The target is Neuritin-A from Xenopus laevis.

Target sequence: TGKCDAVFKGLSDCMLTLGDKVANYPQDLEEKKNLDTICSYWDDFHVCTVTALADCQEGAADIWEKLKRQSKNLNIQGSLFELCPGS

Starting minibinder: QTVEELAEKVEEKAEEMKENGENPEKAKVMEKMVPIVKKQEKKAKKKGNKIVKILLIHILQFLLLL

A model of the two together, with the target as the first chain:
């Protein structure tokens, strides 16, 4: 009963918003600009998910902590948690 | 793991969820996000955009954690 089924609708909105930004991403930007843009998308997504999960027992912090740990295991490809400010 | 490998896992999970009737909103998001990710990965690979590729991996990993 602690499951957060209603939260998936809010999360799906966050995911689809990020997907739309990614689909329209201008891939010809300079590398510095690429990082700034991608970090902006990631930060907006983070804020969106925290808002969507505010009332969920599992909480955004748990999902984000798991993701951060997984990204460290793939660090040879890079991690937004290390590359983006405020992580 | 590559974007392709993670995208396959997401597709498989979405199909399982549809068959089991679990989390239909999550399955819908997975089905919509995978084609976007695959298309953008192809573009990022052509252009050498490592940062975009990293973002795509994070998106897929987030989907699998939900």
């Amino acid at each position: 009963t602690g499951k957060c089924d209603a939260v998936f609708k809010g999360l799906s909105d966050c995911m689809l918003t990020l997907g739309d930004k990614v689909a329209n991403y201008p891939q010809d930007l300079e590398e510095k600009k690429n990082l700034d843009t991608i970090c902006s998308y990631w930060d907006d997504f983070h804020v969106c998910t925290v808002t969507a999960l505010a009332d969920c027992q599992e909480g955004a912090a748990d999902i984000w902590e798991k993701l951060k740990r997984q990204s460290k295991n793939l660090n040879i490809q890079g991690s937004l948690f290390e590359l983006c400010p405020g992580s | 793991q590559t974007v392709e490998e993670l995208a396959e896992k997401v597709e498989e999970k979405a199909e399982e969820m549809k068959e089991n009737g679990e989390n239909p909103e999550k399955a819908k998001v997975m089905e919509k996000m995978v084609p976007i990710v695959k298309k953008q990965e192809k573009k990022a690979k052509k252009k050498g955009n490592k940062i975009v590729k990293i973002l795509l991996i994070h998106i897929l990993q987030f989907l699998l954690l939900l």

All structures and outcomes here are computed predictions, and none has been checked by experiment.

## Round 1: E25->Y

E25, on the binder's second helix, only grazes target residues F8, K9 and S12. Predicted binding after E25->Y is about the same. The tyrosine rests against the target's K9 and makes a backbone hydrogen bond with S12, but these contacts seem too peripheral to matter. The starting design remains the running best.

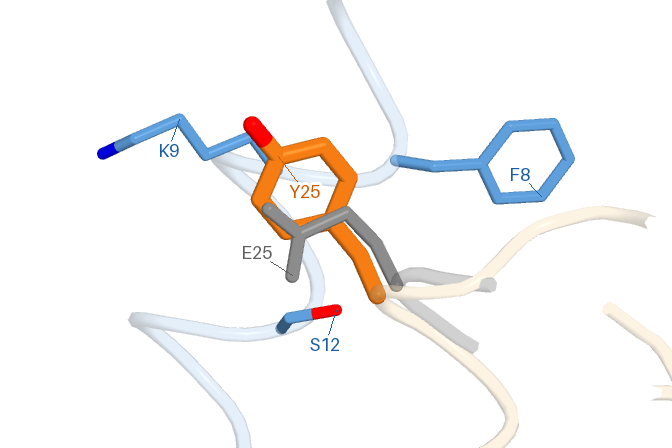
E25->Y beside target F8, K9 and S12, with the old side chain in gray, the new one in orange and the target residues in blue. Dashes in these pictures mark polar contacts in a single prediction; some don't hold up in repeat predictions, and the text doesn't count them.

## Round 2: L65->Q

L65, near the end of the binder's third helix, lies against target K66, L67 and Q70. In the L65->Q variant, the binder's modelled hold on the target is essentially unchanged. Glutamine keeps only the K66 contact, which suggests that the leucine's other packing contributes little. The swap is not kept.

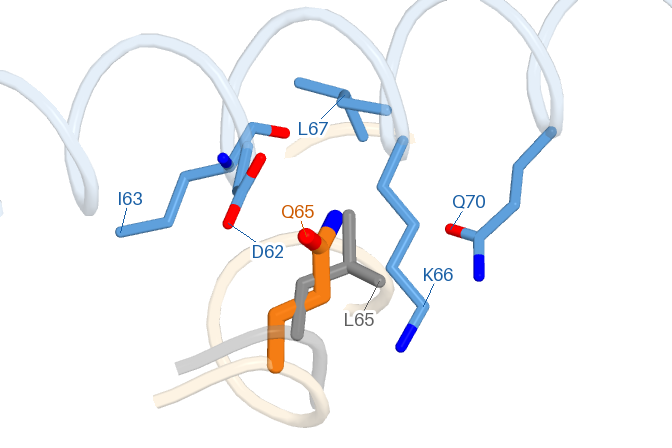
L65->Q with target K66, L67 and Q70.

## Round 3: K26->F

Binder K26, in helix 2, touches the target's F8. Upon K26->F, the complex is predicted to form slightly more readily. The ring keeps that contact and also reaches target L11 and S12. This patch is largely nonpolar, so it probably suits a hydrophobic side chain better than a charged one. The variant becomes the running best.

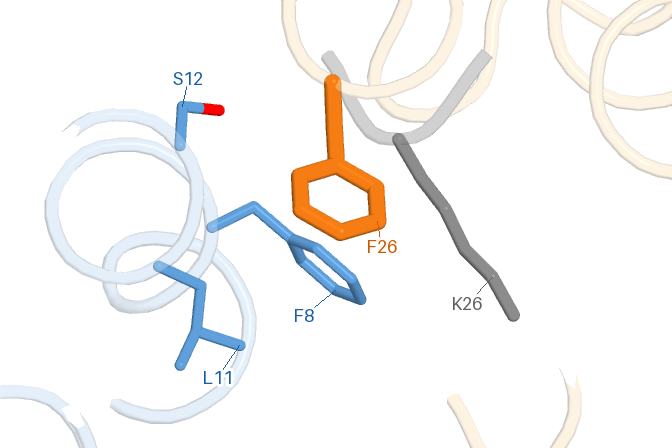
K26->F with target F8, L11 and S12.

## Round 4: L65->W

In the running best, binder L65 sits against target I63, K66 and L67. The calculations predict that L65->W leaves binding about where it was. Tryptophan touches target I63, K66 and Q70, trading one neighbor for another. With both a polar amide and a bulky ring tolerated, this position looks permissive. Leucine stays.

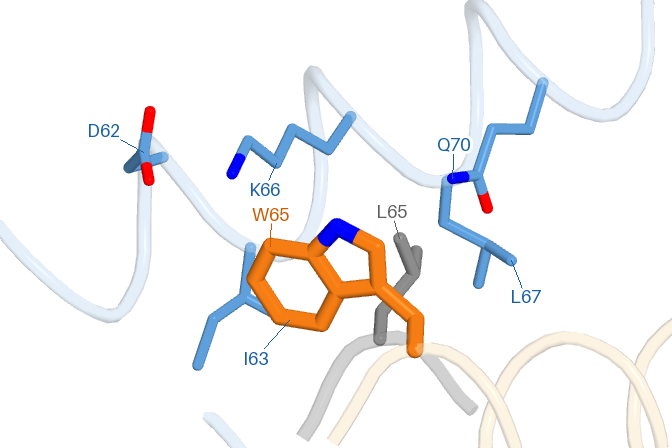
L65->W with target I63, K66, L67 and Q70.

## Round 5: V52->M and K53->L

These swaps are adjacent in binder helix 3, where V52 contacts target Y25 and I38, and K53 contacts target Q77. When both are introduced, the modelled complex is slightly tighter, and the pair is carried forward.

Methionine has the same partners as valine, while L53 makes no lasting contact with the target. Binder Q40 also loses its hydrogen bonds to target A23 and Q27, so the contacts don't explain the gain. Methionine favors helices more than valine does, which might help, but neither swap can be credited alone.

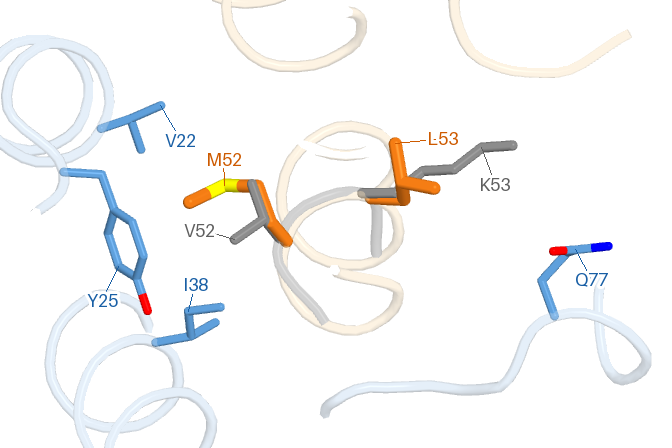
V52->M and K53->L with target Y25, I38 and Q77.

## Round 6: I51->Y and L63->W

Toward opposite ends of binder helix 3, I51 rests on target L35 and I38, and L63 on target M15. One would expect the variant with I51->Y and L63->W to bind more weakly than the running best.

Tyrosine actually touches more of the target, adding E31, N34 and L83, with a hydrogen bond to E31. Tryptophan stays on M15, while binder F26 shifts from target L11 and S12 toward M15. Two large rings may disturb how the helices seat, though either could be responsible. Both are dropped.

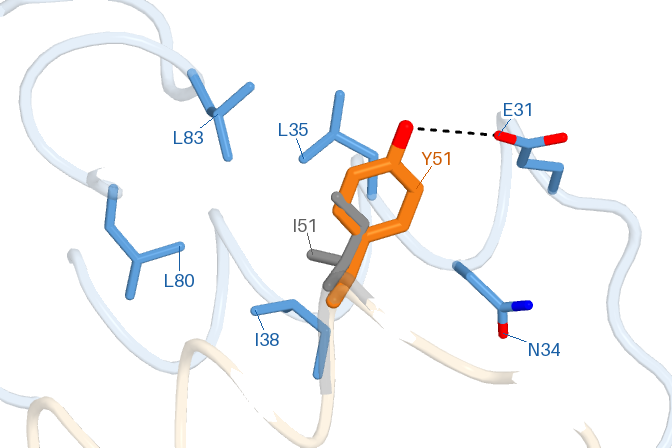
I51->Y with target E31, N34, L35, I38 and L83.

## Round 7: I36->Y and N49->S

Binder I36, in helix 2, covers target G19 and A23, and N49, in the following loop, hydrogen bonds to target N34. Computed binding after I36->Y and N49->S is weaker.

Tyrosine retains only G19, and the shorter serine hardly reaches N34. The cost could come from the missing hydrogen bond, from fitting a large ring where the helices approach closely, or from both. Neither swap is kept.

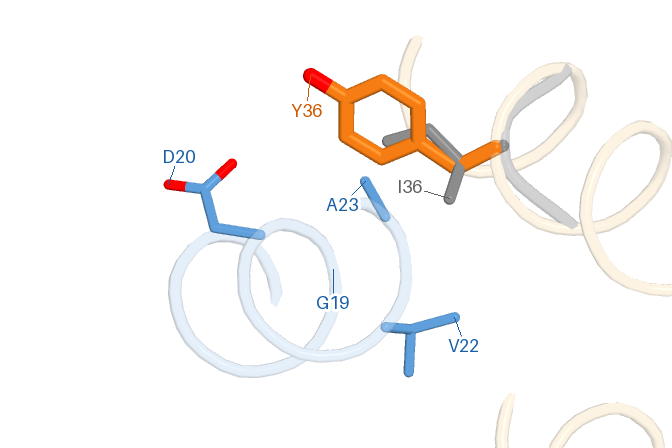
I36->Y with target G19, V22 and A23.

## Round 8: F26->L and L55->F

Binder F26 contacts target F8, L11 and S12, while L55, in helix 3, sits among target I38, W42 and L80. With F26->L and L55->F, the binder's predicted hold is slightly stronger, making this the running best.

L26 settles on target M15. F55 keeps the old leucine's partners and adds target L18, V22 and Y41, apparently filling more of a hydrophobic pocket. Binder F62 also picks up target L11. It is tempting to credit the new ring, but this round cannot separate the two swaps.

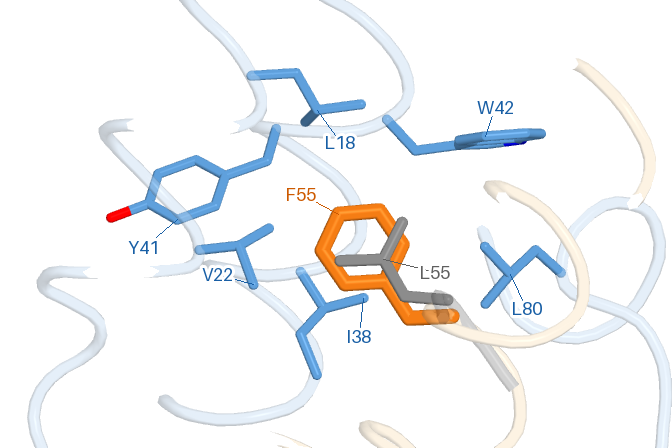
L55->F with target L18, V22, I38, Y41, W42 and L80.

## Round 9: N23->H and L66->N

Both binder positions lie outside the helices, with N23 touching target F8 and the terminal L66 touching target L11. Upon N23->H and L66->N, the complex is expected to form about as readily. Histidine contacts target D5 as well as F8, whereas N66 only skims the surface. Either both positions matter little or their effects cancel, and the running best stands.

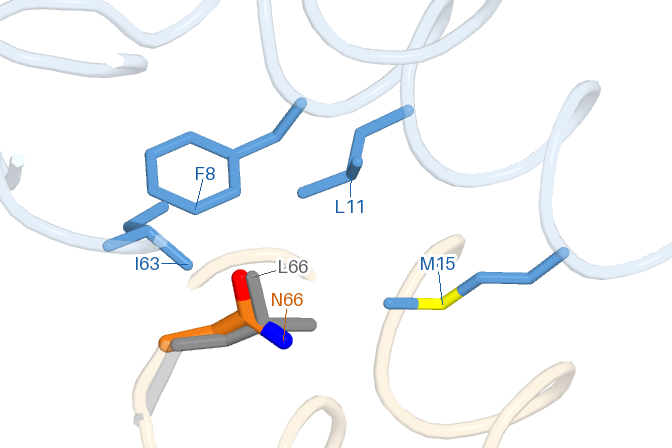
L66->N with target F8, L11, M15 and I63.

## Round 10: E19->K and L26->Y

E19, in binder helix 1, has no persistent target contact, and binder L26 leans on target M15. In the computed comparison, E19->K with L26->Y makes no clear difference to binding. The lysine also stays off the target, while tyrosine contacts target F8 in place of M15. An uncharged ring seems acceptable at 26, at least alongside this second swap. Neither is adopted.

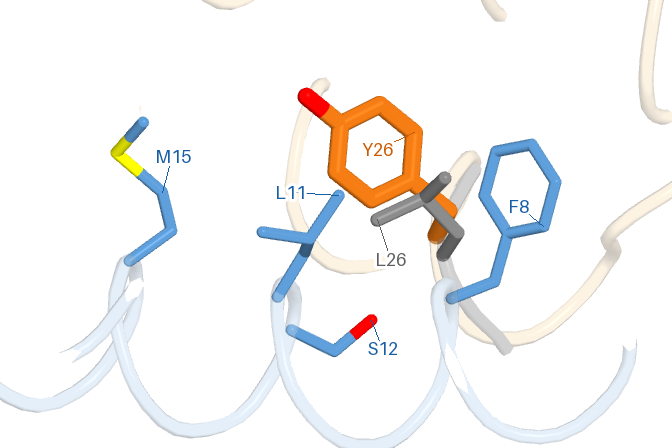
L26->Y with target F8, L11, S12 and M15.

## Round 11: L26->F

This swap replaces binder L26, which touches target M15, with the earlier phenylalanine while leaving F55 in place. When L26->F is introduced, the predicted complex is slightly weaker, so leucine stays.

The ring regains target F8, L11 and S12 but gives up M15, and binder F62 loses target L11. Leucine may share this patch with F62 more comfortably. This also means F26->L could account for some or all of the gain in round 8.

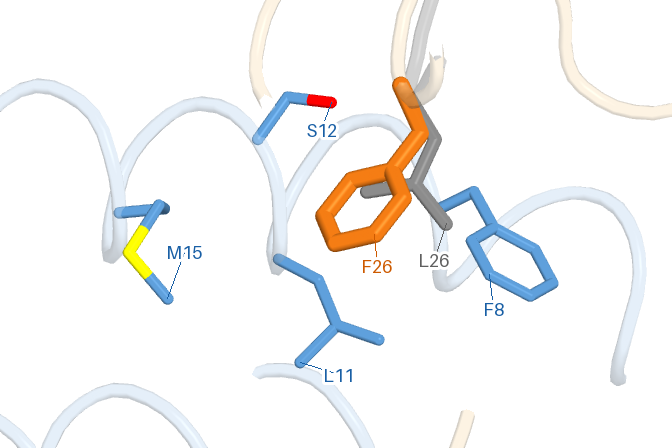
L26->F with target F8, L11, S12 and M15.

## Round 12: L26->R and L53->K

Two binder leucines become positively charged: L26, which lies on target M15, and L53, which has no regular partner on the target. Compared with the running best, the L26->R and L53->K variant is expected to bind more weakly.

Arginine contacts target F8 instead of M15, and K53 stays off the target. A charge on this nonpolar patch is a plausible cause, consistent with round 3, though an indirect effect from 53 cannot be excluded. Both leucines stay.

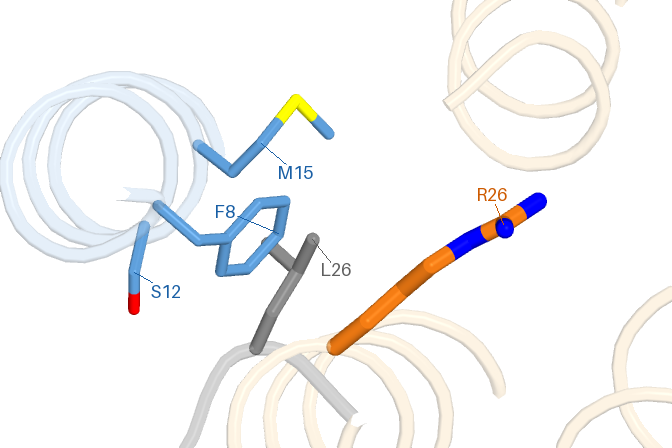
L26->R with target F8, S12 and M15.

## Round 13: F55->S

Binder F55 occupies the pocket lined by target L18, V22, I38, Y41, W42 and L80. Modelled binding after F55->S is weaker, and the swap is discarded.

Serine hydrogen bonds to target W42 but loses all the ring's packing, and binder L26 and I36 lose contacts too. Since this is a single swap, the loss traces to position 55. A small hydroxyl probably cannot compensate for leaving a hydrophobic pocket mostly empty.

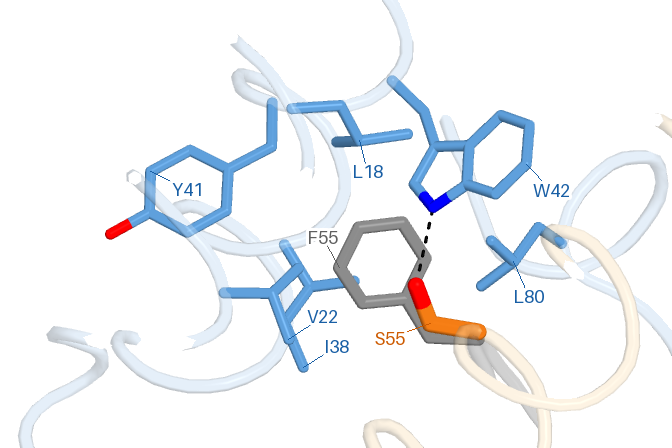
F55->S with target L18, V22, I38, Y41, W42 and L80.

## Round 14: M30->V and M52->I

Binder M30, in helix 2, touches target M15, and binder M52 touches target Y25 and I38. In the variant carrying M30->V and M52->I, the computed hold on the target is much the same. Valine still reaches M15, and isoleucine keeps Y25 while losing I38. Both sites appear to tolerate a different hydrophobic shape, and the methionines are retained.

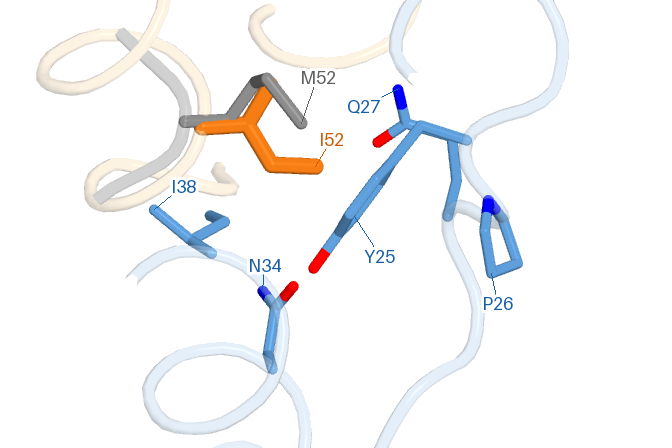
M52->I with target Y25, N34 and I38.

## Round 15: E25->S and F55->M

Binder E25 just brushes target S12, while F55 fills the pocket around target W42. Upon E25->S and F55->M, the complex is predicted to form about as readily as before.

Serine remains marginal. Methionine contacts target I38, W42 and L80, just as the original leucine did. Set beside round 13, this suggests the pocket needs a sizable hydrophobic side chain, though not necessarily an aromatic one. The running best is unchanged.

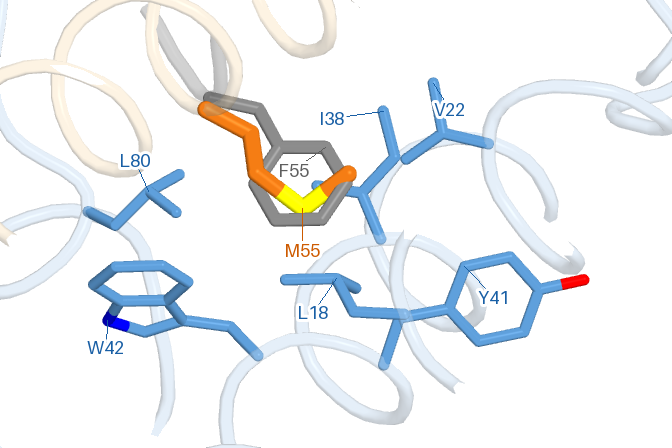
F55->M with target L18, V22, I38, Y41, W42 and L80.

## Round 16: K32->M and K47->Y

In binder helix 2, K32 lies along target L16, and K47 makes only glancing contact with target Q27. The prediction for K32->M with K47->Y is roughly unchanged binding. Methionine keeps L16, and tyrosine settles against Q27. The hydrocarbon stem of lysine may already give L16 the nonpolar surface it needs. Neither swap is carried forward.

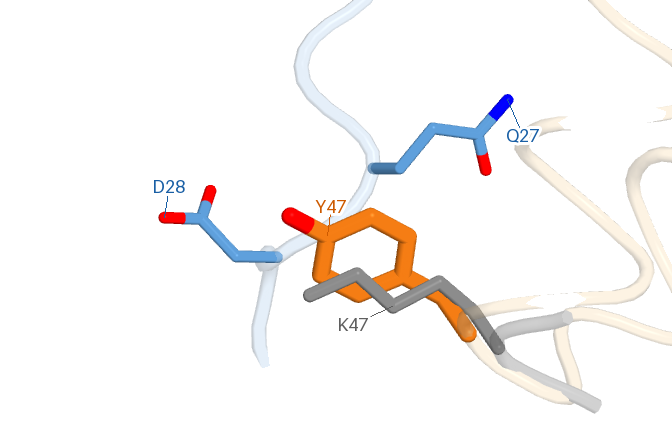
K47->Y with target Q27 and D28.

## Round 17: I36->N and I51->L

Binder I36 now spans target G19, V22 and A23, and binder I51 contacts target L35 and I38. When I36->N and I51->L are introduced, the modelled complex is about as tight.

Asparagine keeps only A23, while leucine preserves both of its predecessor's partners. Hydrophobic packing at 36 may be dispensable, unless the leucine is offsetting a loss. The pair is set aside.

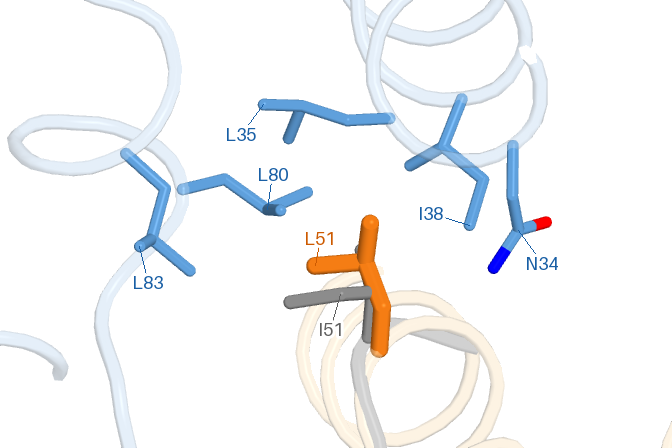
I51->L with target N34, L35, I38 and L83.

## Round 18: I51->L

Here binder I51, against target L35 and I38, is changed alone. One would expect the I51->L variant to bind about as tightly as the running best. Leucine again touches the same pair, so the two isomers look interchangeable. That makes hidden compensation in round 17 less likely and suggests that asparagine is tolerated at 36. Isoleucine stays.

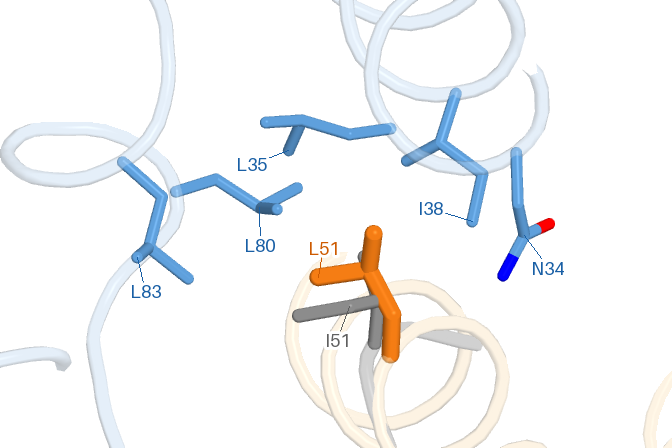
I51->L with target L35, I38, L80 and L83.

## Round 19: V10->A and L63->M

V10, in binder helix 1, makes no sustained contact with the target, and binder L63 rests on target M15. Predicted binding after V10->A and L63->M is slightly weaker, so neither is kept.

Alanine stays off the target and methionine keeps M15, but binder L26 loses that same target residue and M52 loses target I38. The smaller alanine might loosen the binder's own fold, or methionine might disturb the packing around M15. The contacts don't settle which.

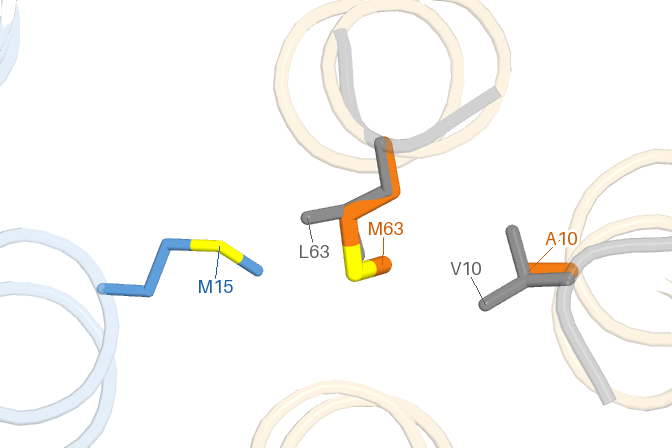
L63->M and V10->A with target M15.

## The overall best design

The best design comes from round 8 and differs from the start by K26->L, V52->M, K53->L and L55->F.

Final sequence: QTVEELAEKVEEKAEEMKENGENPELAKVMEKMVPIVKKQEKKAKKKGNKIMLIFLIHILQFLLLL

Although each accepted step is slight, this design is predicted to bind far better than the starting one, and its interface is modelled with confidence.

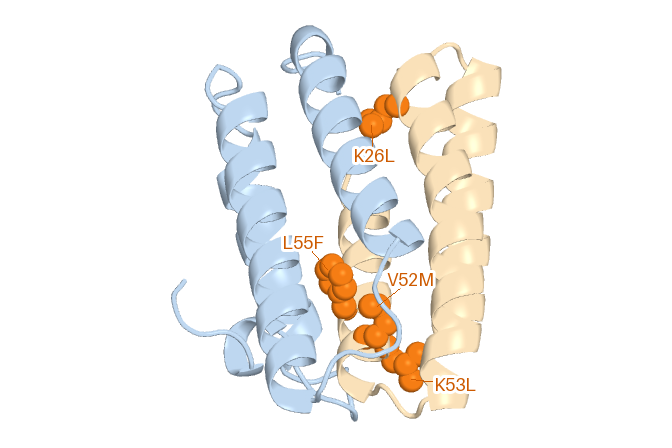
The whole final complex, with the target in pale blue, the binder in pale orange and the side chains that differ from the start as orange spheres.

## What this target wants

The predictions favor a largely hydrophobic face built from binder helices 2 and 3. The clearest requirement is a sizable nonpolar side chain at 55, such as phenylalanine or methionine, in the pocket around target I38, W42 and L80. At 26, leucine is slightly preferred to phenylalanine, and it joins binder V29, M30, M33 and L63 around target M15. Isoleucine or leucine suits 51, against target L35 and I38, and methionine or isoleucine suits 52, against target Y25.

Binder H58 lies against target W42 and F81 and hydrogen bonds to the backbone of L80, while binder F62 nestles among target L11, F45, T49, I63, W64 and L67. Both look central, though neither is tested by a swap. At the polar edge, binder Q40 and N49 hydrogen bond to target Q27 and N34, respectively. Binder positions 25 and 65 accept quite different side chains with no predicted benefit.

The predictions argue most directly against a small polar residue at 55. From paired swaps, and so with less certainty, they also disfavor a positive charge at 26, large rings at 51 and 63 together, and tyrosine at 36 combined with serine at 49. Overall, they favor keeping the hydrophobic pocket filled and the side chains around target M15 nonpolar and moderate in size.